# Fitting a minibinder to the sheet of a thioesterase

The target is 4-hydroxybenzoyl-CoA thioesterase from Actinomycetes. The binding site is a stretch of beta sheet rich in valines, bordered by polar side chains and arginine-bearing loops.

The target sequence, which may be one domain of the protein: MSSAAAVPPAPEGLTSRDFPVHWPVLTRWADNDMFGHLNNAVYYQLFDTAINGWIAANVHEADPVAMPELGVVAESGCRFLGELAFPDRLAVGLAVTRLGRSSVTYRLAVFRAPDAEAVDDAAGAALAALGHWVHVYVDRSTRRPVPIPDGIRALLATAQV

The starting minibinder, 63 residues long: GEEKLSEEDKEVFEELEDMGVDPIKIGQFLLDLNGLSNVEVISVRYDEDEDVYVVTYEEFSSN

The predicted pose of the binder on its target:
Amino acid sequence: MSSAAAVPPAPEGLTSRDFPVHWPVLTRWADNDMFGHLNNAVYYQLFDTAINGWIAANVHEADPVAMPELGVVAESGCRFLGELAFPDRLAVGLAVTRLGRSSVTYRLAVFRAPDAEAVDDAAGAALAALGHWVHVYVDRSTRRPVPIPDGIRALLATAQV
Amino acid sequence: GEEKLSEEDKEVFEELEDMGVDPIKIGQFLLDLNGLSNVEVISVRYDEDEDVYVVTYEEFSSN
């Protein structure tokens, strides 16, 4: 499907304004597939990067190498609403839609963000992708489910919609 | 084979089911956490008398 015209609205009428967290991401030459658009797998890498980057940037004790708890992916998916390509300037939108004892569900989006100072965000950017991501926190050594660590839970709550 | 899910796993199962994840996929995820890999989950049922989910699976070699 070509993205020559307008990207259709997301199914729930969502735009970038519906995501409390915007994580800027860079595209790379190698991200394009042979058709000149982002490879579908890249979107999952962008989601993974945004979630873990946001947590690492905002929770002092969240060390992905040393922390005894870790979020394992139980479910993820992505709907492609419009085409993106290197060198588009992008952001990942992140919202928490459910916060359980051990699990968290994210709603995610990818959209063009060509200017960090694009201040009139009233209408929001149209979404080029809409995804979801479920983490279940486990003890790294036993792999048993554990509660979401307190610092992470507090951060996740700030993005809950 | 059959595997009774722990209370921790029950909570995770219910969370994932509530968001619409296929019970077979949830069962597969939880068995992998329990160290049961290279299995194919056939069904998941809730046993009301024991208040537990029971996952039925077959062992297959990866191929």

All structures and outcomes here come from computation, with no experimental testing. Each variant is built from and compared with the best design so far, called the incumbent, and its mutations carry forward only if it takes over that role.

## The two helices

The first variant combines E15Y and L16K in the binder's first helix. Glu15 hydrogen-bonds to the target's Ser103, and Leu16 rests against the target's Val134. Predicted binding is greatly reduced, and no reliable bound arrangement emerges. Losing a polar anchor or placing a charge against a valine could each be responsible.

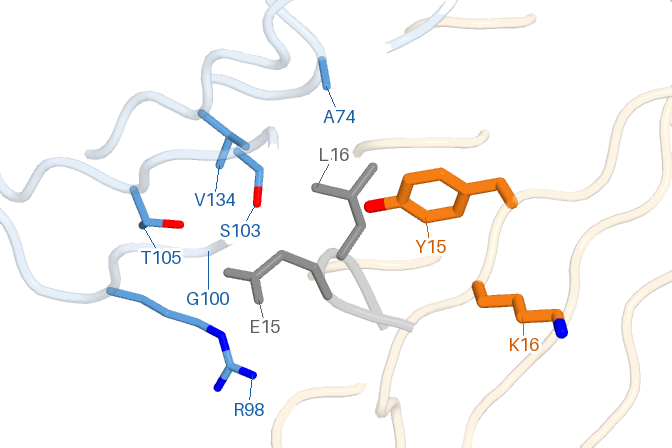
E15Y and L16K are overlaid on the earlier pose, with old side chains gray, new ones orange and target residues, including Ser103 and Val134, blue. The close-ups each come from a single predicted structure, whose polar contacts are dashed; the text counts only contacts that most of the models share.

On the second helix, D32S and N34D replace Asp32, which has a backbone hydrogen bond with the target's Arg143, and Asn34, which hydrogen-bonds to the target's Arg144. Predicted binding is essentially unchanged, so the starting design stays. Ser32 only grazes Arg143, while Asp34 forms a salt bridge with Arg144. The changes may offset each other, or both may matter little.

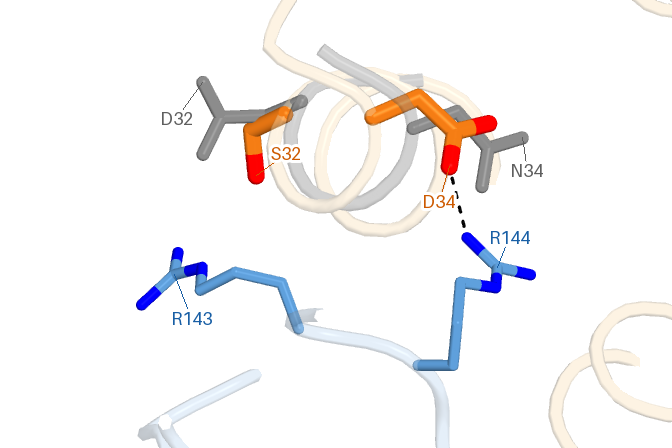
D32S and N34D are shown beside target Arg143 and Arg144.

M19D puts a short acid in place of the binder's Met19, which lies against the target's Thr105 and Val134. This variant scores above the starting design and becomes the incumbent. Asp19 touches the target's Arg98 and Thr105, making a salt bridge to the first and a hydrogen bond to the second. Those polar partners probably suit aspartate better than methionine, and the gain comes despite the binder's Glu11 losing its packing against target Arg101.

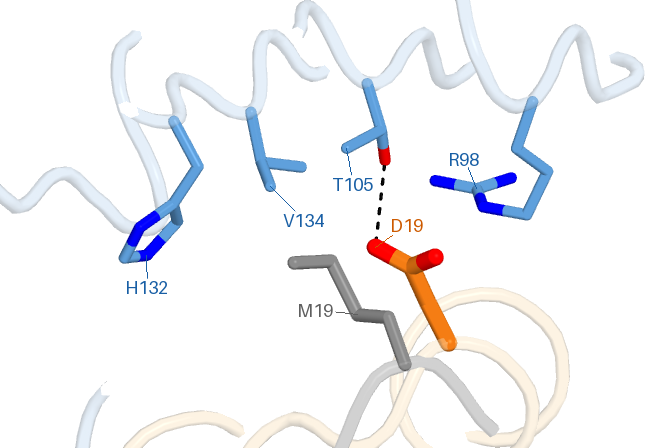
M19D is shown with target Arg98, Thr105, His132 and Val134.

F29W and L33D alter two hydrophobic residues on the second helix. Phe29 covers the target's Val72, Val73, Ala74 and Val136, while Leu33 meets its Val138. The pair is predicted to be very harmful, leaving the binder's placement uncertain. A larger ring may crowd this patch and a carboxylate may be costly to bury, but this variant cannot separate the two effects.

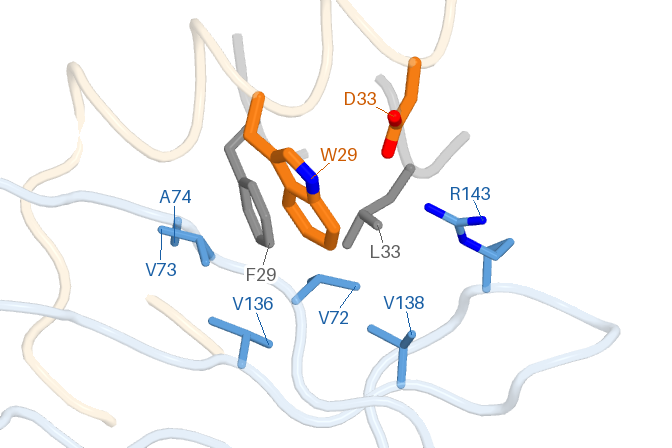
F29W and L33D appear with target Val72, Ala74, Val136 and Val138.

E15Q swaps an acid for an amide of nearly the same shape. In the incumbent, Glu15 touches the target's Gly100 and hydrogen-bonds to the backbone of Arg101 and Ser103, as well as to the Ser103 side chain. The variant scores far below the incumbent and has no dependable docked position. A likely reason is that the loop's backbone NH groups favor a charged carboxylate, whose oxygens both accept hydrogen bonds. Glutamine removes the charge and replaces one acceptor with a donor.

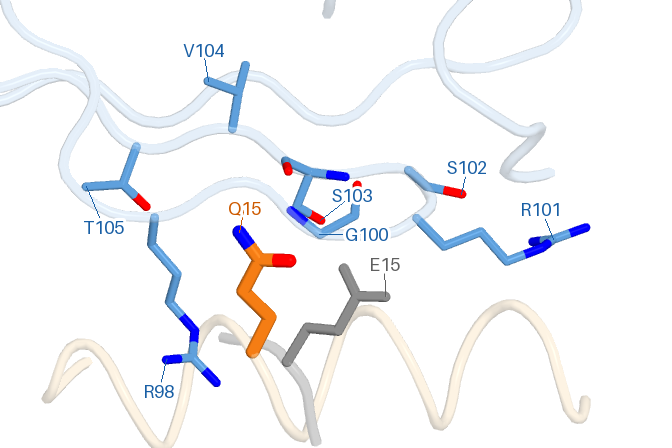
E15Q is shown beside target Gly100, Arg101, Ser102 and Ser103.

F29Y adds a hydroxyl to the binder ring that sits over the target's Val72, Val73, Ala74 and Val136. Predicted binding is sharply reduced, and the complex cannot be modelled with confidence. The patch may offer the hydroxyl neither room nor a hydrogen-bonding partner to replace the water it would shed.

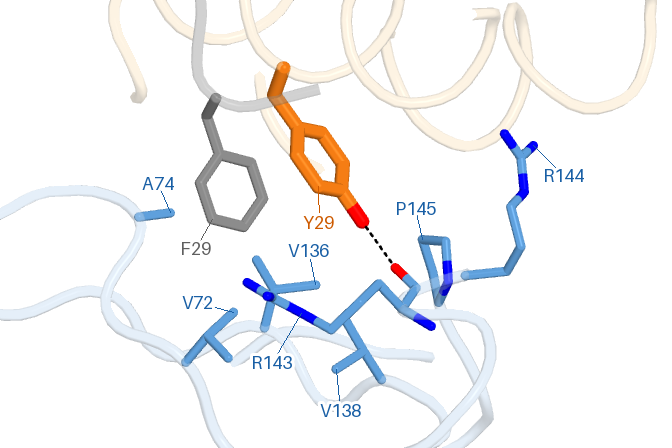
F29Y is shown with target Val72, Ala74, Val136 and Val138.

## The connecting loop and the flanking helices

V21R changes the loop between the binder's helices, where Val21 leans against the target's Glu75. The variant is predicted to bind more tightly and becomes the incumbent, carrying M19D with it. Arg21 forms a salt bridge with Glu75, plausibly a better match for an acid than valine's hydrocarbon. There is some give and take: the binder's Lys25 loses its own bridge to Glu75, and Asp19 keeps its hydrogen bond to target Thr105 but loses its packing there.

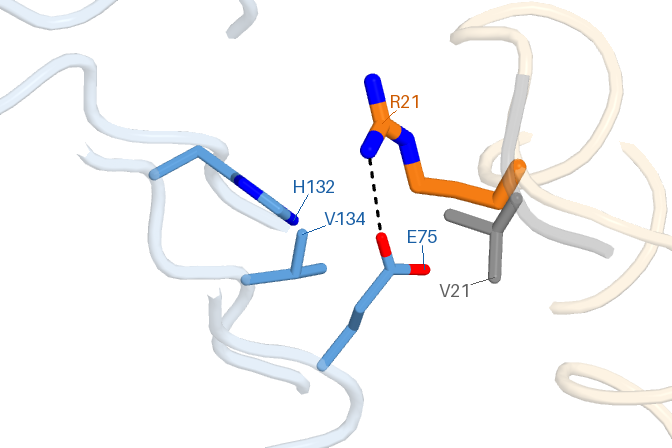
V21R appears with target Glu75, His132 and Val134.

N34D now comes on its own, at a point where the binder's Asn34 has no lasting contact with the target. It is predicted to be harmless but no real help, and is not kept. Asp34 again bridges to the target's Arg144. If this pair is exposed to water, its attraction may do little more than repay the cost of partly desolvating the charges.

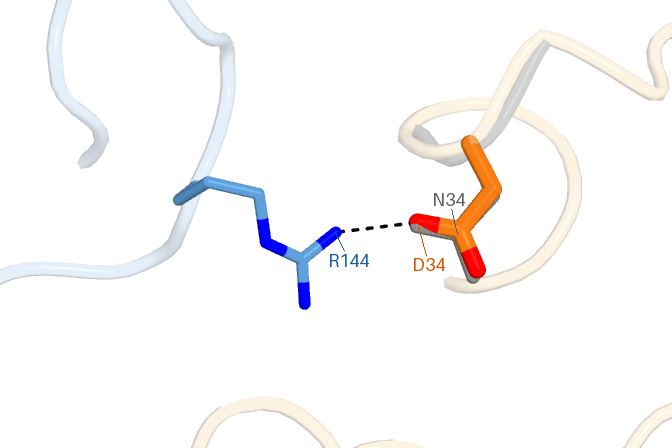
N34D is shown next to target Arg144.

The next variant joins E15N with F29Y. The binder's Glu15 now nestles against the target's Gly100 and Arg101, with hydrogen bonds to the backbone from Arg101 to Ser103 and to the Ser103 side chain. Phe29 contacts target Val72, Ala74 and Val136. The variant scores far below the incumbent, with no convincing binding mode. F29Y was very harmful alone, so asparagine's share is unknown, though a shorter, neutral side chain seems poorly suited to that loop.

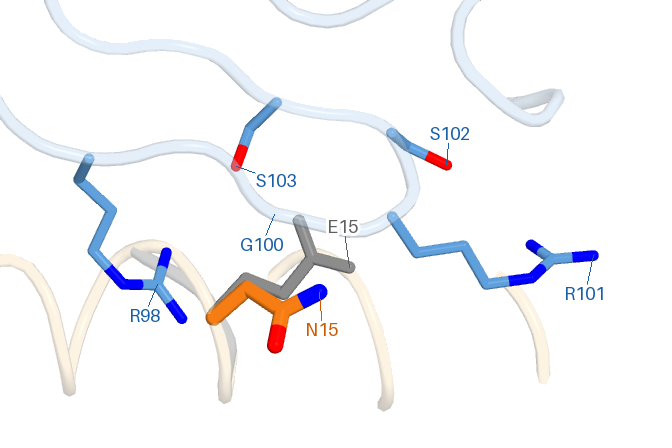
E15N is overlaid on the earlier pose near target Arg98 and Gly100 through Ser103.

D19E lengthens the binder acid that touches target Arg98 and hydrogen-bonds to Thr105, while R21V removes the arginine paired with target Glu75. Together they are predicted to be harmful. Glu19 contacts both Arg98 and Thr105, with a salt bridge and a hydrogen bond, but Val21 merely rests against Glu75, and the binder's Glu8 loses its packing with target Pro145. Undoing the helpful V21R is the simplest explanation, although the longer acid may contribute.

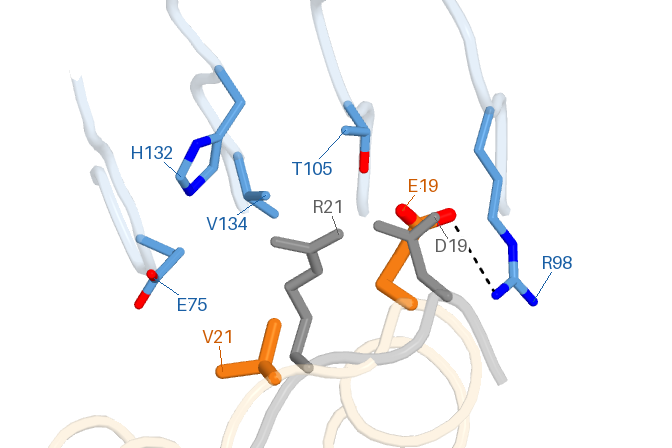
D19E and R21V are shown with target Glu75, Arg98 and Thr105.

D9Q and F60L lie far apart in the binder sequence. Asp9 only brushes the target's Pro145, and Phe60 makes no persistent target contact. Predicted binding is improved, so both mutations join the incumbent. Gln9 settles against Pro145 and the binder's Phe29 regains contact with target Val73, while Leu60 does not engage the target. Glutamine's longer reach could explain the gain, but an indirect effect of Leu60 cannot be excluded.

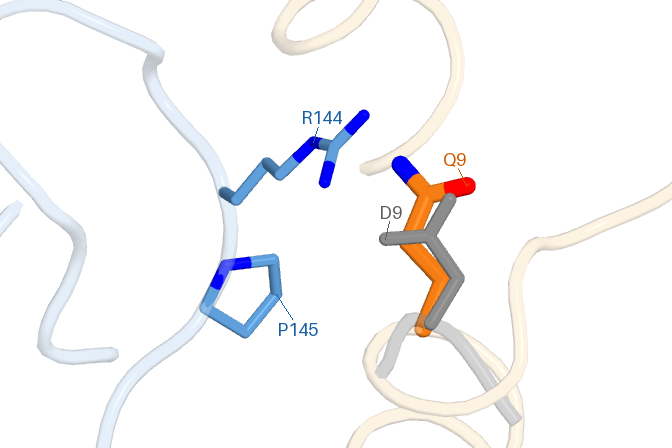
D9Q is shown beside target Arg144 and Pro145.

## The face of the sheet and its borders

L16A trims the binder's Leu16, which has only light contact with the target's Ala74, Ser103, Val134 and Val136. The variant is predicted to bind much more weakly. Ala16 has no stable target contact, and although the binder's Arg21 gains contact with Val134, its Glu15 loses packing against target Arg101 and hydrogen bonds to the Ser102 and Ser103 backbone. Leucine may fill space that holds the helix in position, making it more important than its light contacts suggest.

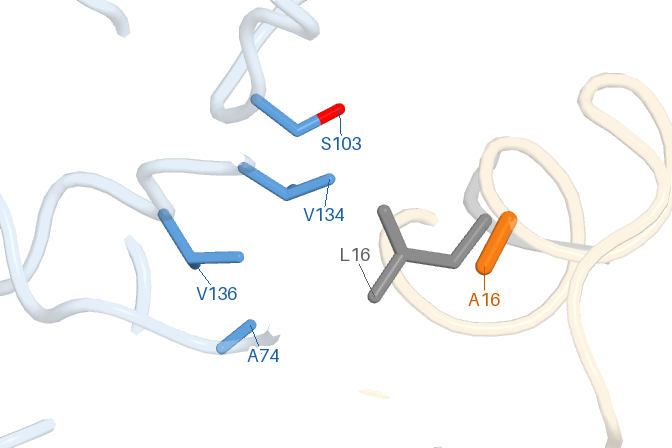
L16A appears with target Ala74, Ser103, Val134 and Val136.

L33V shortens the binder side chain that meets the target's Val138. It scores below the incumbent. Val33 lies against target Arg143 instead, and the binder's Leu16 gains contact with target Val136. Valine is still hydrophobic, but it apparently lacks the reach needed for Val138.

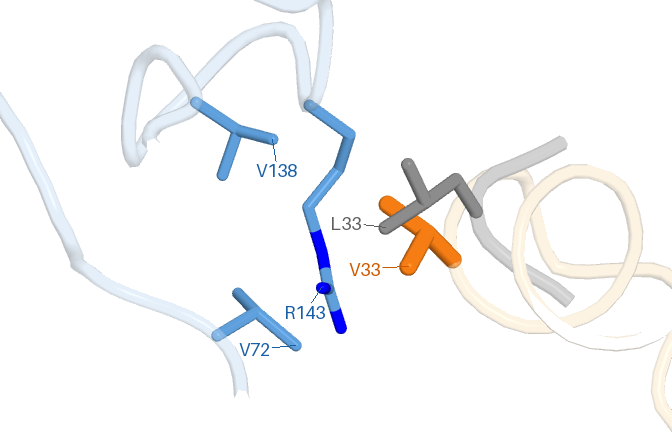
L33V is shown with target Val72, Val138 and Arg143.

D19G removes the binder side chain that engages target Arg98 and Thr105, and F29Q replaces the ring over target Val72, Val73, Ala74 and Val136. Predicted binding is greatly reduced, and the binder finds no well-defined position. Either mutation could be at fault: glycine gives up polar contacts and tends to destabilize helices, while glutamine presents an amide to a nonpolar patch.

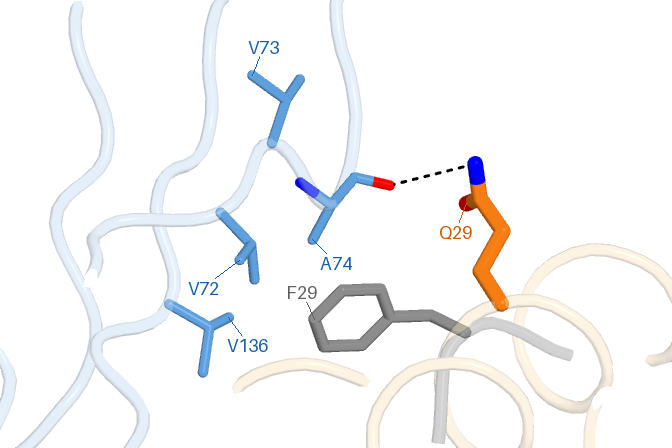
F29Q is shown with target Val72, Val73, Ala74 and Val136.

D22E and F29I change the binder's Asp22, a loop residue with no regular target partner, and Phe29, which spans that same patch. This variant scores far below the incumbent. Glu22 also lacks a partner, and Ile29 retains only target Ala74. The binder's Leu33 shifts from target Val138 to Val72, while its Arg21 and Lys25 gain contacts with target Glu75. Losing the broad ring is the likelier cause, though the mutations are not tested separately.

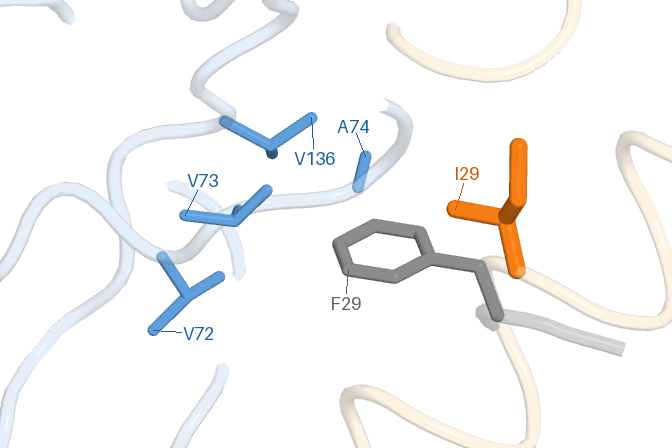
F29I appears beside target Val72, Val73, Ala74 and Val136.

L33D, this time alone, puts an acid where the binder's leucine meets target Val138. The mutation is predicted to be very harmful, even though Asp33 contacts the target's Arg143 and forms a salt bridge with it. As with valine, the Val138 contact disappears. The larger penalty here may reflect the added cost of placing a charge beside a hydrophobic surface.

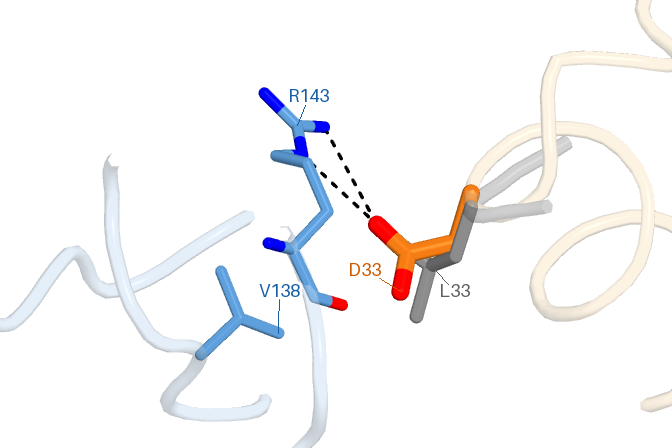
L33D is shown with target Val138 and Arg143.

D19A and D22T remove two binder acids. Asp19 touches target Arg98 and hydrogen-bonds to Thr105, whereas Asp22 has no sustained target contact. The variant is predicted to bind far more weakly. Ala19 still touches Arg98 but loses the hydrogen bond, Thr22 remains unengaged, and the binder's Arg21 adds packing against target Glu75. The missing carboxylate at position 19 is a plausible cause, although Thr22 could also alter the loop.

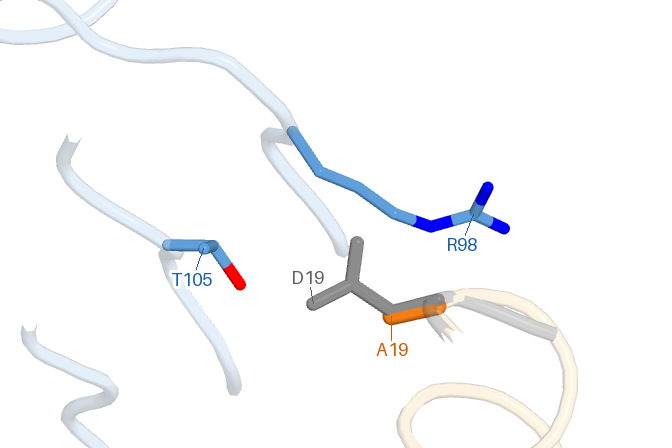
D19A appears with target Arg98 and Thr105.

V12A shrinks the binder valine that contacts target Val136 and Pro145, and R21I replaces the arginine bridged to target Glu75. Predicted binding is reduced. Ala12 keeps only Pro145, Ile21 touches Glu75 without pairing its charge, and the binder's Phe29 loses target Val73. These losses seem to outweigh new salt bridges from the binder's Glu15 and Asp19 to target Arg98, and closer contact between its Leu16 and Val136. How much each mutation contributes is unresolved.

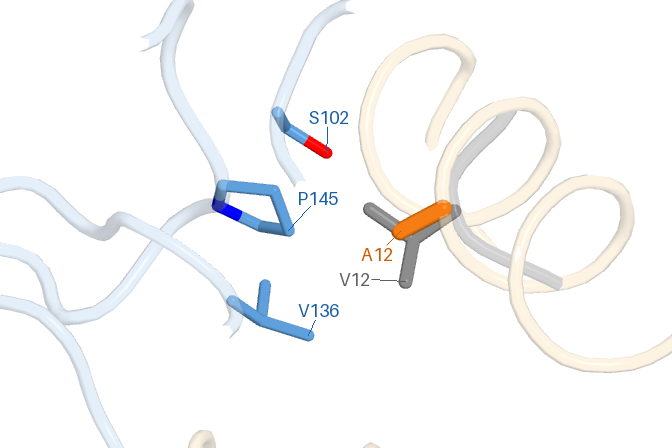
V12A is shown with target Ser102, Val136 and Pro145.

## The whole interface

The best design overall carries D9Q, M19D, V21R and F60L. It scores far above the starting design, and its interface is modelled with confidence.

Its sequence: GEEKLSEEQKEVFEELEDDGRDPIKIGQFLLDLNGLSNVEVISVRYDEDEDVYVVTYEELSSN

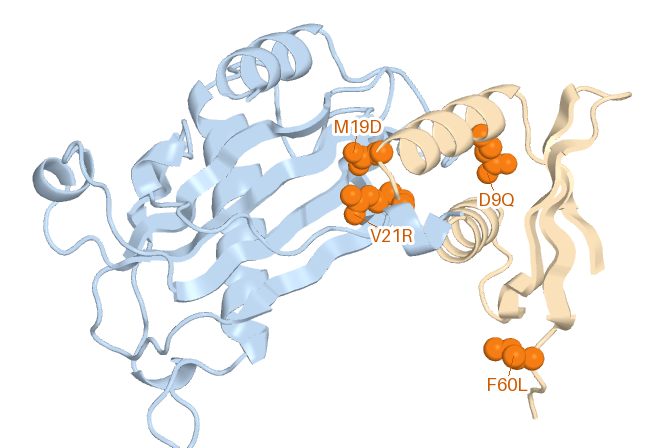
The final complex is shown with the target in pale blue, the binder in pale orange and the side chains that differ from the start as orange spheres.

The predictions favor a closely fitted hydrophobic center. On the binder, that means phenylalanine at 29 over the target's Val72, Val73, Ala74 and Val136, leucine at 33 reaching target Val138, and a leucine-sized side chain at 16. Valine at 12, against target Val136 and Pro145, also appears useful, though its evidence comes from a paired mutation.

Around that center, they favor specific polar partners: glutamate at binder position 15 for the target backbone from Arg101 to Ser103, aspartate at 19 for target Arg98 and Thr105, and arginine at 21 for target Glu75. Glutamine at 9, beside target Pro145, is favored in combination with leucine at 60.

The changes to avoid are neutralizing the binder's Glu15, shrinking Leu16 or Leu33, and replacing Phe29, even with tyrosine. An extra salt bridge is no guarantee of tighter predicted binding: one to the target's Arg144 makes little difference, and one to its Arg143 does not make up for losing the binder's Leu33.